Engineer: How can an antibody grip a surface that mixes greasy side chains with charges and polar amides? The target is a bacterial DUF4242 domain-containing protein.

Target sequence: MPTYVIEREINGIGDSSAEQLKAISQSSCNVLNKFGSDIKWNHSYVTGDKIYCVYDAPSEELIREHARQGGFPANSISKVASIISPATAE

Starting antibody Fv, numbered sequentially along each chain: VH: EVQLVESGAEVKKPGSSVKVSCKASGYLFAVHALHWVRQAPGQGLEWMGGIIVFFGLAYYAQKFQGRVTITADESTSTAYMELSSLRSEDTAVYYCARLPITPDDMENVWGQGTTVTVSS VL: QSALTQPASVSGSLGQSVTISCTGTSSDFGYYNDISWYQQHPGKAPNLMIYEDKRSSGVSNRFSGSKSGNTASLTISGLQAEDEADYYCSSGAGVDNFVFGGGTKLTVL

In silico complex, binder last:
């Protein structure tokens, strides 16, 4: 199943409280229950005003439907072609 | 306890605007969906739009697109609905409501309703 | 955009059962759309009764929801006088595309 990186512009998210981040994560999980095993949330990187979400999904369309169901921004959706690291240099 | 308290009744002239407030308490205001629903006298419920403040996105029913603006102030836990270019047909009770969007969170709370009367 | 169709009125006798229908398009009843039922007494705000087939907290087990194809049904068994109210179905895909049906007045005879 392909991996995607979704960029979500959420002003001030990097200053969000632990309680707010927990509530948003719970909301994401509740929405994901409607999709079953068709979408897998791996993790997200929270930055100052943007969150980068890493999902496994069969298509970009299903990622957009997930975003619509939860009211989540989906400013950019990029299919992962490959992953590189220092190990790649070896 | 979750509560939604709306601003008081309004009497408006045609062509003006109205802004109804909805103050939330007892829950994390910014992270849950808040909806605006109106009901004209003797008529059914009509969804106008909604917002999830944390994500900064407001959604509007097509009928109201261009006339309604839904905003919020997270610091005061208050949402606002502004309806412009008022007509007599806009006479209604305006509700704010926290409504579920999944079966995993069944919370439903309604404001007391704000009566807006549009007359000359 | 899409409207949900409900009968304008339904009646039933005390102690009997009634069913209120709610019909929409295949889009209104799409795989990811959720159907809900609301009760409204005169002069009061609406109240959620059923979300899909689950009852809201404090709602009597006399109320049940089901759906088949493009039709949802609210069934109220053991009718009581307090059940006399307006009932609305709704469809929504998360916070977007939320819509109410036209409403059904239930009269308890």
């Amino acid at each position: 199943m392909p991996t995607y990186v979704i960029e979500r512009e959420i002003n001030g998210i990097g200053d969000s409280s632990a309680e707010q981040l927990k509530a948003i994560s719970q909301s994401s999980c509740n929405v994901l229950n409607k999709f079953g095993s068709d979408i897998k949330w791996n993790h997200s990187y929270v930055t100052g005003d943007k969150i980068y979400c890493v999902y496994d999904a069969p298509s970009e369309e299903l990622i957009r439907e997930h975003a619509r169901q939860g009211g989540f921004p989906a400013n950019s959706i990029s299919k992962v072609a490959s992953i590189i690291s220092p190990a790649t240099a070896e | 306890e979750v509560q939604l308290v709306e601003s008081g009744a309004e009497v408006k002239k045609p062509g003006s605007s109205v802004k109804v407030s909805c103050k939330a308490s007892g829950y994390l205001f910014a992270v849950h969906a808040l909806h605006w629903v109106r009901q004209a006298p003797g008529q059914g419920l009509e969804w106008m739009g909604g917002i999830i403040v944390f994500f900064g996105l407001a959604y509007y029913a097509q009928k109201f697109q261009g006339r309604v603006t839904i905003t919020a102030d997270e610091s005061t836990s208050t949402a606002y609905m502004e309806l412009s270019s008022l007509r007599s047909e806009d006479t209604a009770v305006y509700y704010c409501a926290r409504l579920p969007i999944t079966p995993d969170d069944m919370e439903n709370v309604w404001g007391q309703g704000t009566t807006v009367t549009v007359s000359s | 955009q899409s409207a949900l169709t409900q009968p304008a009125s339904v009646s039933g006798s005390l102690g009997q059962s009634v069913t209120i229908s709610c019909t929409g398009t295949s889009s209104d009843f799409g795989y990811y759309n959720d159907i809900s039922w609301y009760q409204q007494h005169p002069g009061k705000a609406p109240n959620l009764m059923i979300y899909e087939d689950k009852r809201s907290s404090g709602v009597s087990n006399r109320f049940s929801g089901s759906k088949s194809g493009n039709t949802a049904s609210l069934t109220i068994s053991g009718l009581q006088a307090e059940d006399e109210a307006d009932y609305y179905c709704s469809s929504g895909a998360g916070v977007d595309n939320f819509v109410f049906g036209g409403g059904t007045k239930l009269t308890v005879l």

Analyst: It has to bury nonpolar surface without stranding polar groups. All structures and binding changes here are computed predictions, not laboratory measurements. Each step edits the best design so far, the reference.

Engineer: Light Asp34 forms a salt bridge with target Lys34. What does Asp34Lys do?

Analyst: Computed binding goes down sharply, and no reliable pose emerges. Attraction probably turns into repulsion between lysines. The start remains the reference.

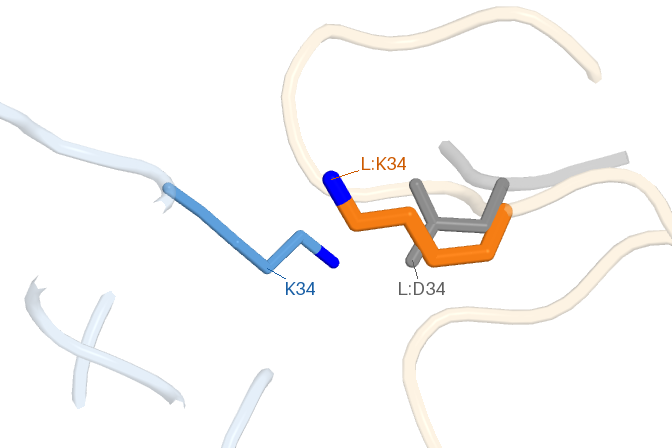
Light Asp34Lys overlaid on the reference pose by target Lys34, with the old side chain gray, the new orange and the target blue. Here and below, any dashes link polar atoms that lie close in one sampled model; the text goes by what most predictions agree on, which may be fewer bonds.

Engineer: Heavy Phe54 rests against target Ile10, Ile13, Ser16, Gln20 and Ile24. What about Phe54Ile?

Analyst: It is predicted to be tolerated, but is not kept. Isoleucine still reaches target Ile13 and Ile24, and heavy Val31 picks up target Gln20, which may compensate.

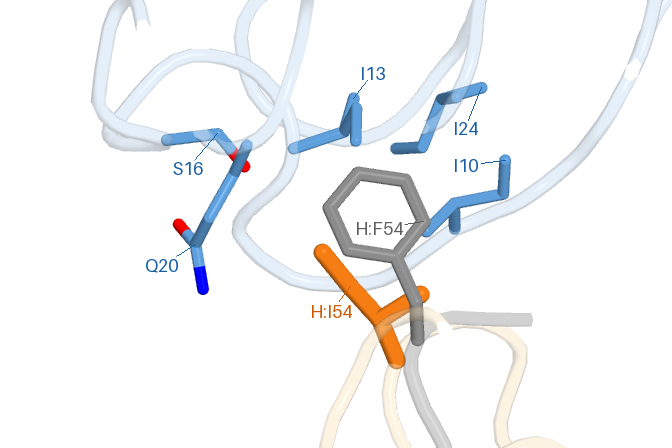
Heavy Phe54Ile with target Ile10, Ile13 and Ile24.

Engineer: Heavy Asp104 touches target Asn30 and hydrogen-bonds to Asn33. And Asp104Lys?

Analyst: Computed binding holds level, so the reference stays. Lysine only grazes both asparagines, suggesting those contacts are dispensable or offset by new ones elsewhere.

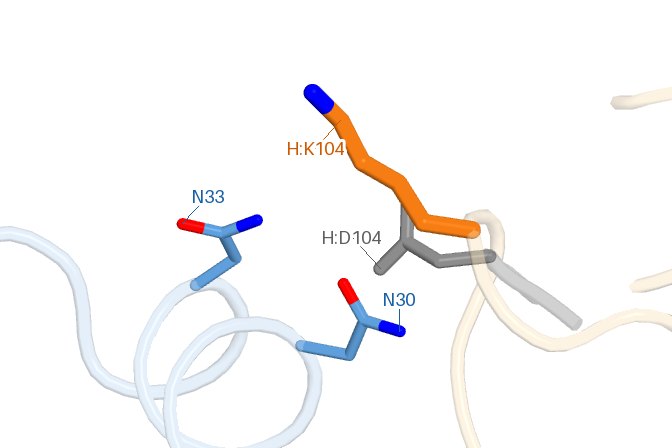
Heavy Asp104Lys with target Asn30 and Asn33.

Engineer: Heavy Leu28 lies against target Glu19. How does Leu28Trp fare?

Analyst: It is a poorer predicted binder. Tryptophan settles on target Gln20, Ala23 and Ile24, apparently displacing its neighbors: heavy Val31 loses target Ala23, while heavy Phe54 and Glu74 lose target Gln20.

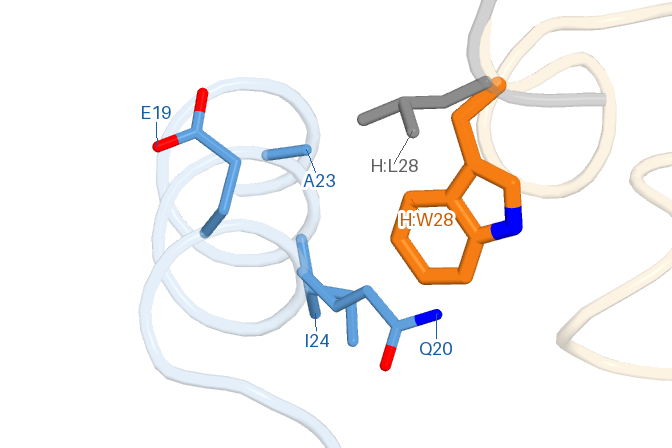
Heavy Leu28Trp with target Glu19, Gln20, Ala23 and Ile24.

Engineer: Suppose heavy Leu28Lys comes with light Ala93Met, where alanine just brushes target Arg68 and Gln69?

Analyst: The pair is predicted to impair binding severely. No dependable pose results, and neither edit can be blamed alone.

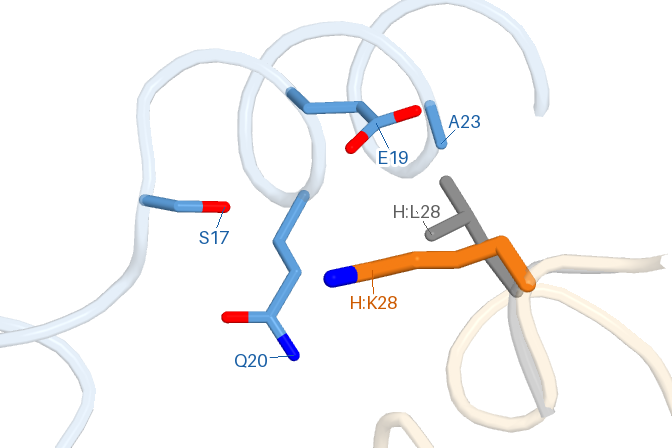
Heavy Leu28Lys overlaid on the reference pose near target Glu19 and Gln20.

Engineer: And light Ala93Asp alone, at that same spot?

Analyst: It is predicted to be very damaging, leaving the pose uncertain. A carboxylate might be repelled by target Glu65 or be costly to strip of water, despite the nearby arginine.

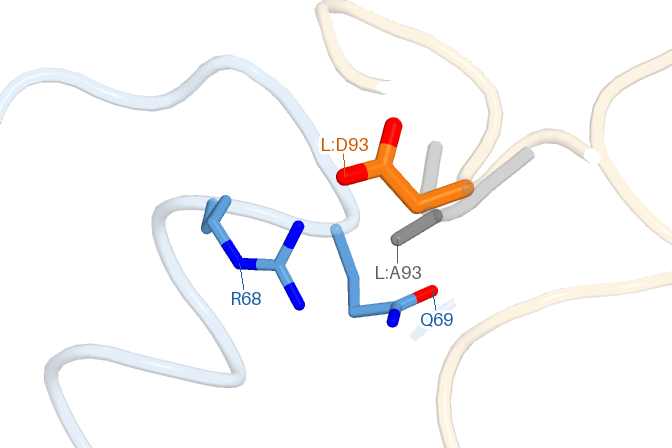
Light Ala93Asp overlaid on the reference pose near target Arg68 and Gln69.

Engineer: Back among the target's isoleucines, what does heavy Phe54Met do?

Analyst: Computed binding is about unchanged, and phenylalanine stays. Methionine holds target Ile13, Gln20 and Ile24 while surrounding contacts shuffle, so a ring seems unnecessary.

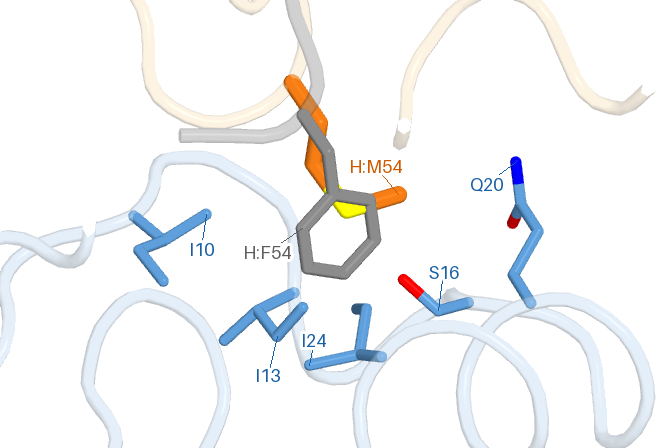
Heavy Phe54Met with target Ile13, Gln20 and Ile24.

Engineer: Light Tyr32 meets target Phe35, Leu62 and Glu65, and makes backbone hydrogen bonds to target Lys34 and Gln69. What about Tyr32Met?

Analyst: This step is predicted to be neutral and is not carried forward. Methionine keeps the backbone bonds and the packing on target Phe35 and Glu65, which likely suffices.

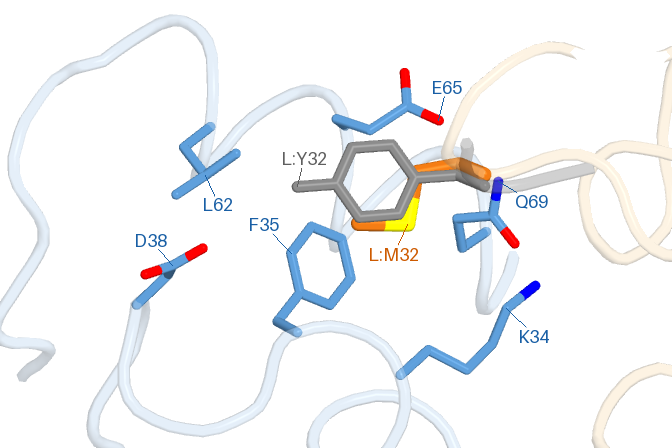
Light Tyr32Met with target Lys34, Phe35, Glu65 and Gln69.

Engineer: Take heavy Phe54Val, at the isoleucine patch, together with light Asp34Leu, at the salt bridge to target Lys34. What happens?

Analyst: The combination is predicted to destabilize the complex greatly, with no trustworthy pose. Losing the salt bridge is a plausible cause, given light Asp34Lys, but valine may also be too short for the patch. This step cannot separate the two.

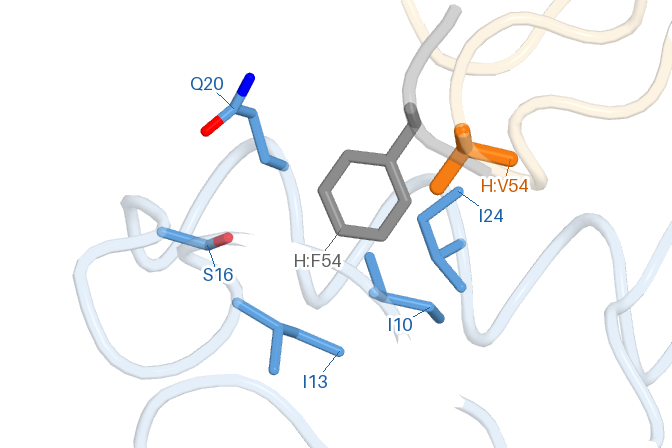
Heavy Phe54Val overlaid on the reference pose near target Ile10, Ile13 and Ile24.

Engineer: Heavy Asp104Gly removes the side chain facing target Asn30 and Asn33. What follows?

Analyst: It is predicted to be tolerated, leaving the reference in place. Glycine merely skims target Asn30, again suggesting that the hydrogen bond adds little.

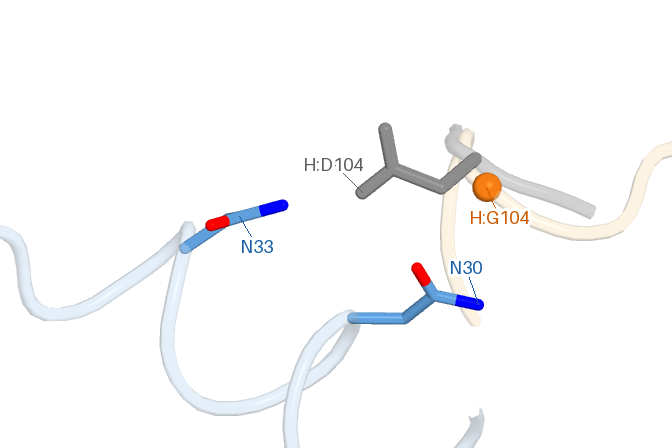
Heavy Asp104Gly with target Asn30 and Asn33.

Engineer: Heavy Leu57, in CDR-H2, leans on target Pro73. How does Leu57Arg fare?

Analyst: It is predicted to improve binding and becomes the reference. Arginine hydrogen-bonds to the backbone of target Phe72, while heavy Tyr59 lets go of target Gly71. A long hydrogen-bond donor may suit this loop's exposed backbone better than leucine does.

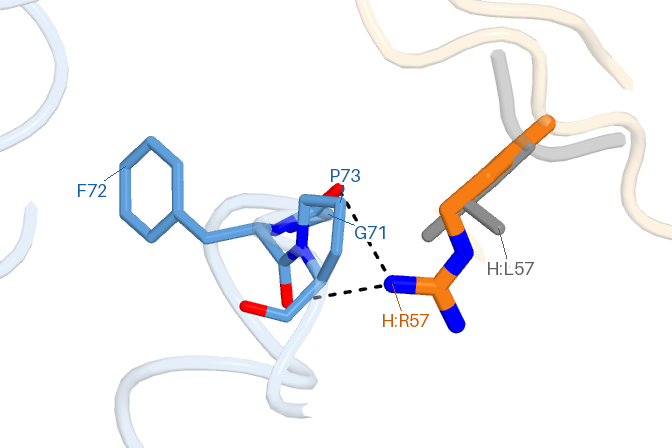
Heavy Leu57Arg with target Gly71, Phe72 and Pro73.

Engineer: Nearby, heavy Phe55 contacts target Ile10, Ile24, Gly71, Phe72 and Pro73. And Phe55Leu?

Analyst: Computed binding goes down steeply. Leucine retains target Ile10, Gly71 and Phe72 but misses Ile24 and Pro73, and heavy Phe54 slips off target Ser16 and Gln20. The broader ring probably fills this hollow and steadies its neighbor.

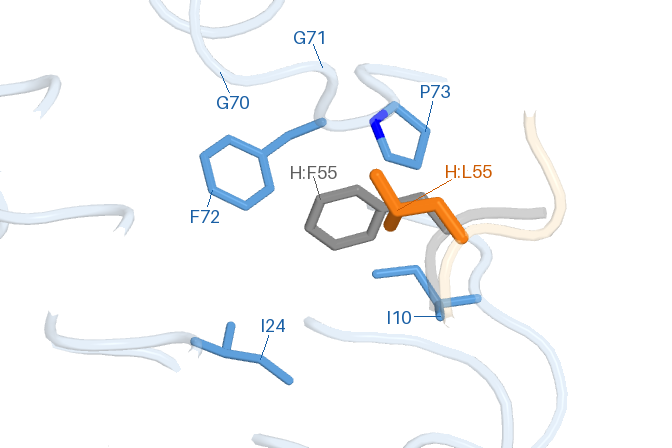
Heavy Phe55Leu with target Ile10, Ile24, Phe72 and Pro73.

Engineer: Heavy Ile52 grazes target Gly70 and Gly71, and light Gly94 now only brushes target Lys34 and Gln69. What about heavy Ile52Leu with light Gly94Gln?

Analyst: That variant is a much poorer predicted binder. Both new side chains make only glancing contact. The light chain gains contacts elsewhere, but heavy Thr102 loses target Val31, and heavy Asp104 loses both asparagines. Added bulk may shift CDR-H3, though neither edit is isolated.

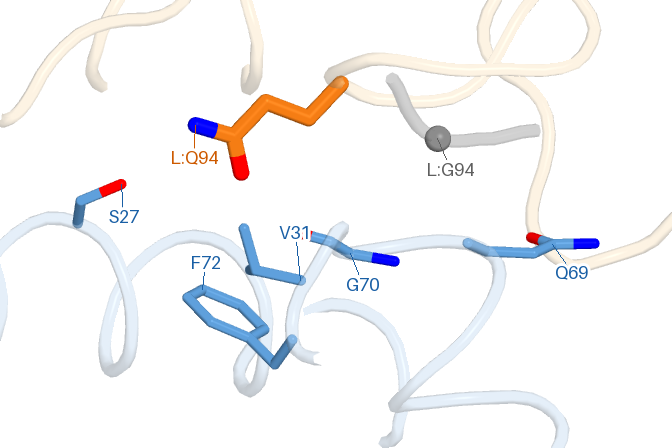
Light Gly94Gln with target Ser27, Val31, Gln69 and Gly70.

Engineer: What does heavy Phe54Trp do against the isoleucine patch?

Analyst: It is predicted to be strongly damaging. Tryptophan touches the same target residues as phenylalanine, and heavy Val31 loses target Ala23. The contacts hardly explain so large a drop; the bigger ring may simply fit with strain.

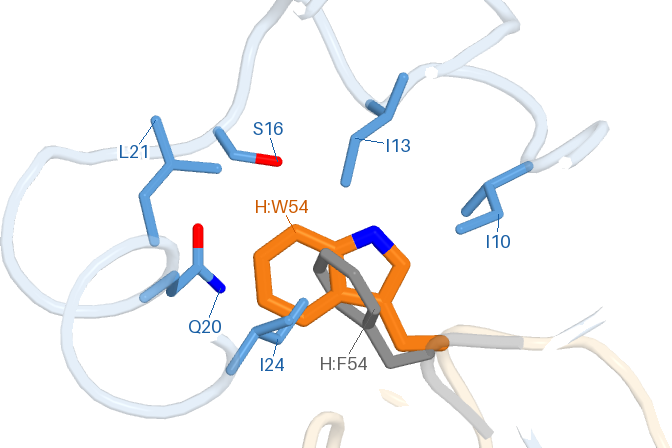
Heavy Phe54Trp with target Ile10, Ile13, Gln20 and Ile24.

Engineer: Heavy Ala58 has no lasting contact with the target. How about Ala58Ile?

Analyst: Computed binding goes up substantially, making this the reference. Isoleucine has no lasting contact either, so the interface offers no explanation. It might brace CDR-H2, but that is conjecture.

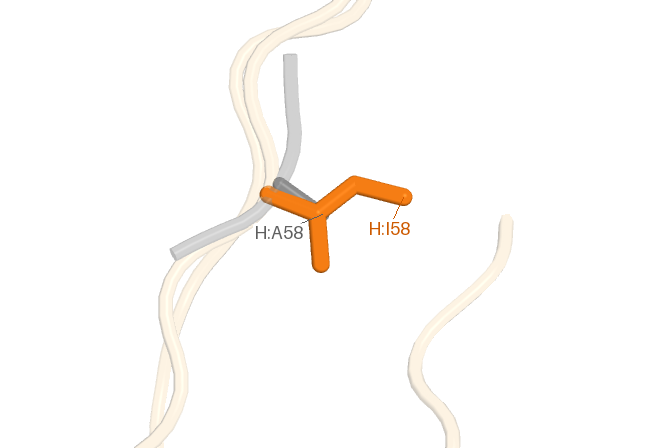
Heavy Ala58Ile, with no target residue close enough to draw.

Engineer: In CDR-L3, light Gly92 makes no consistent contact, and light Ala93 skims target Arg68 and Gln69. What comes of Gly92Asn with Ala93Arg?

Analyst: The pair is predicted to stabilize the complex and is carried forward. Light Arg93 forms a salt bridge with target Glu65 and lies against target Arg68 despite their like charges. Light Gly94 gains a backbone hydrogen bond to target Gln69, while light Asn92 finds no steady partner. The bridge is a likely contributor, but neither edit can take sole credit.

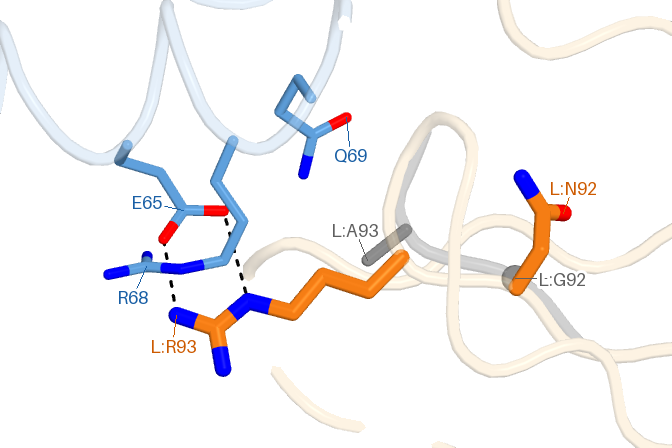
Light Ala93Arg and Gly92Asn with target Glu65, Arg68 and Gln69.

Engineer: Heavy Leu28 now touches target Glu19 and Gln20, and heavy Ile101 makes a backbone hydrogen bond to target Lys34. What about Leu28Thr with Ile101Val?

Analyst: Together they are predicted to impair binding. Threonine moves onto target Ala23, valine keeps the backbone bond, and light Arg93 loses its bridge to target Glu65. The whole binder may shift, through either edit.

Engineer: Which design is best overall?

Analyst: The one carrying heavy Leu57Arg and Ala58Ile with light Gly92Asn and Ala93Arg, a far better predicted binder than the start.

Final sequence: VH: EVQLVESGAEVKKPGSSVKVSCKASGYLFAVHALHWVRQAPGQGLEWMGGIIVFFGRIYYAQKFQGRVTITADESTSTAYMELSSLRSEDTAVYYCARLPITPDDMENVWGQGTTVTVSS VL: QSALTQPASVSGSLGQSVTISCTGTSSDFGYYNDISWYQQHPGKAPNLMIYEDKRSSGVSNRFSGSKSGNTASLTISGLQAEDEADYYCSSNRGVDNFVFGGGTKLTVL

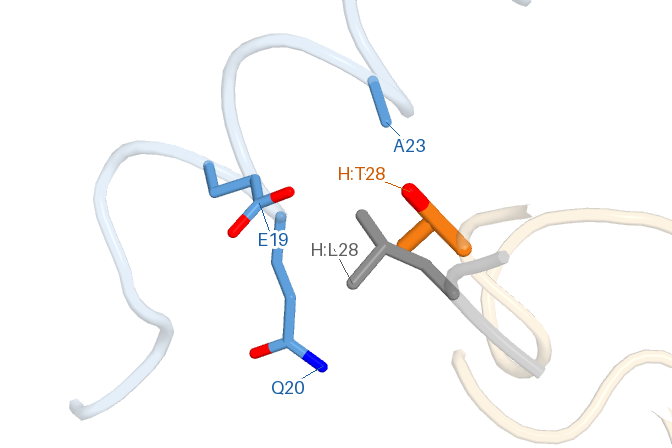
Heavy Leu28Thr with target Glu19, Gln20 and Ala23.



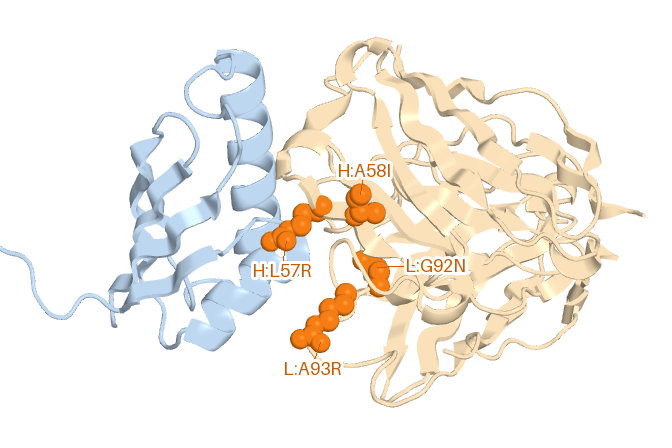
The final complex, with the target pale blue, the binder pale orange and side chains that differ from the start as orange spheres.

Engineer: So what does this target want from a binder?

Analyst: The predictions favor nonpolar side chains on the patch around target Ile10, Ile13 and Ile24: phenylalanine at heavy 55, and phenylalanine, isoleucine or methionine at heavy 54. They also favor matched charges, with light Asp34 facing target Lys34 and light Arg93, accompanied by Asn92, facing target Glu65. Heavy Arg57 and Ile58 are preferred, although neither holds a steady contact in the final model. Heavy 104 is permissive, and light 32 accepts tyrosine or methionine.

They disfavor tryptophan at heavy 28 or 54, leucine at heavy 55, lysine at light 34 and aspartate at light 93. Keeping heavy Leu28 and light Gly94 also looks prudent, though the evidence for the glycine comes only from a paired edit.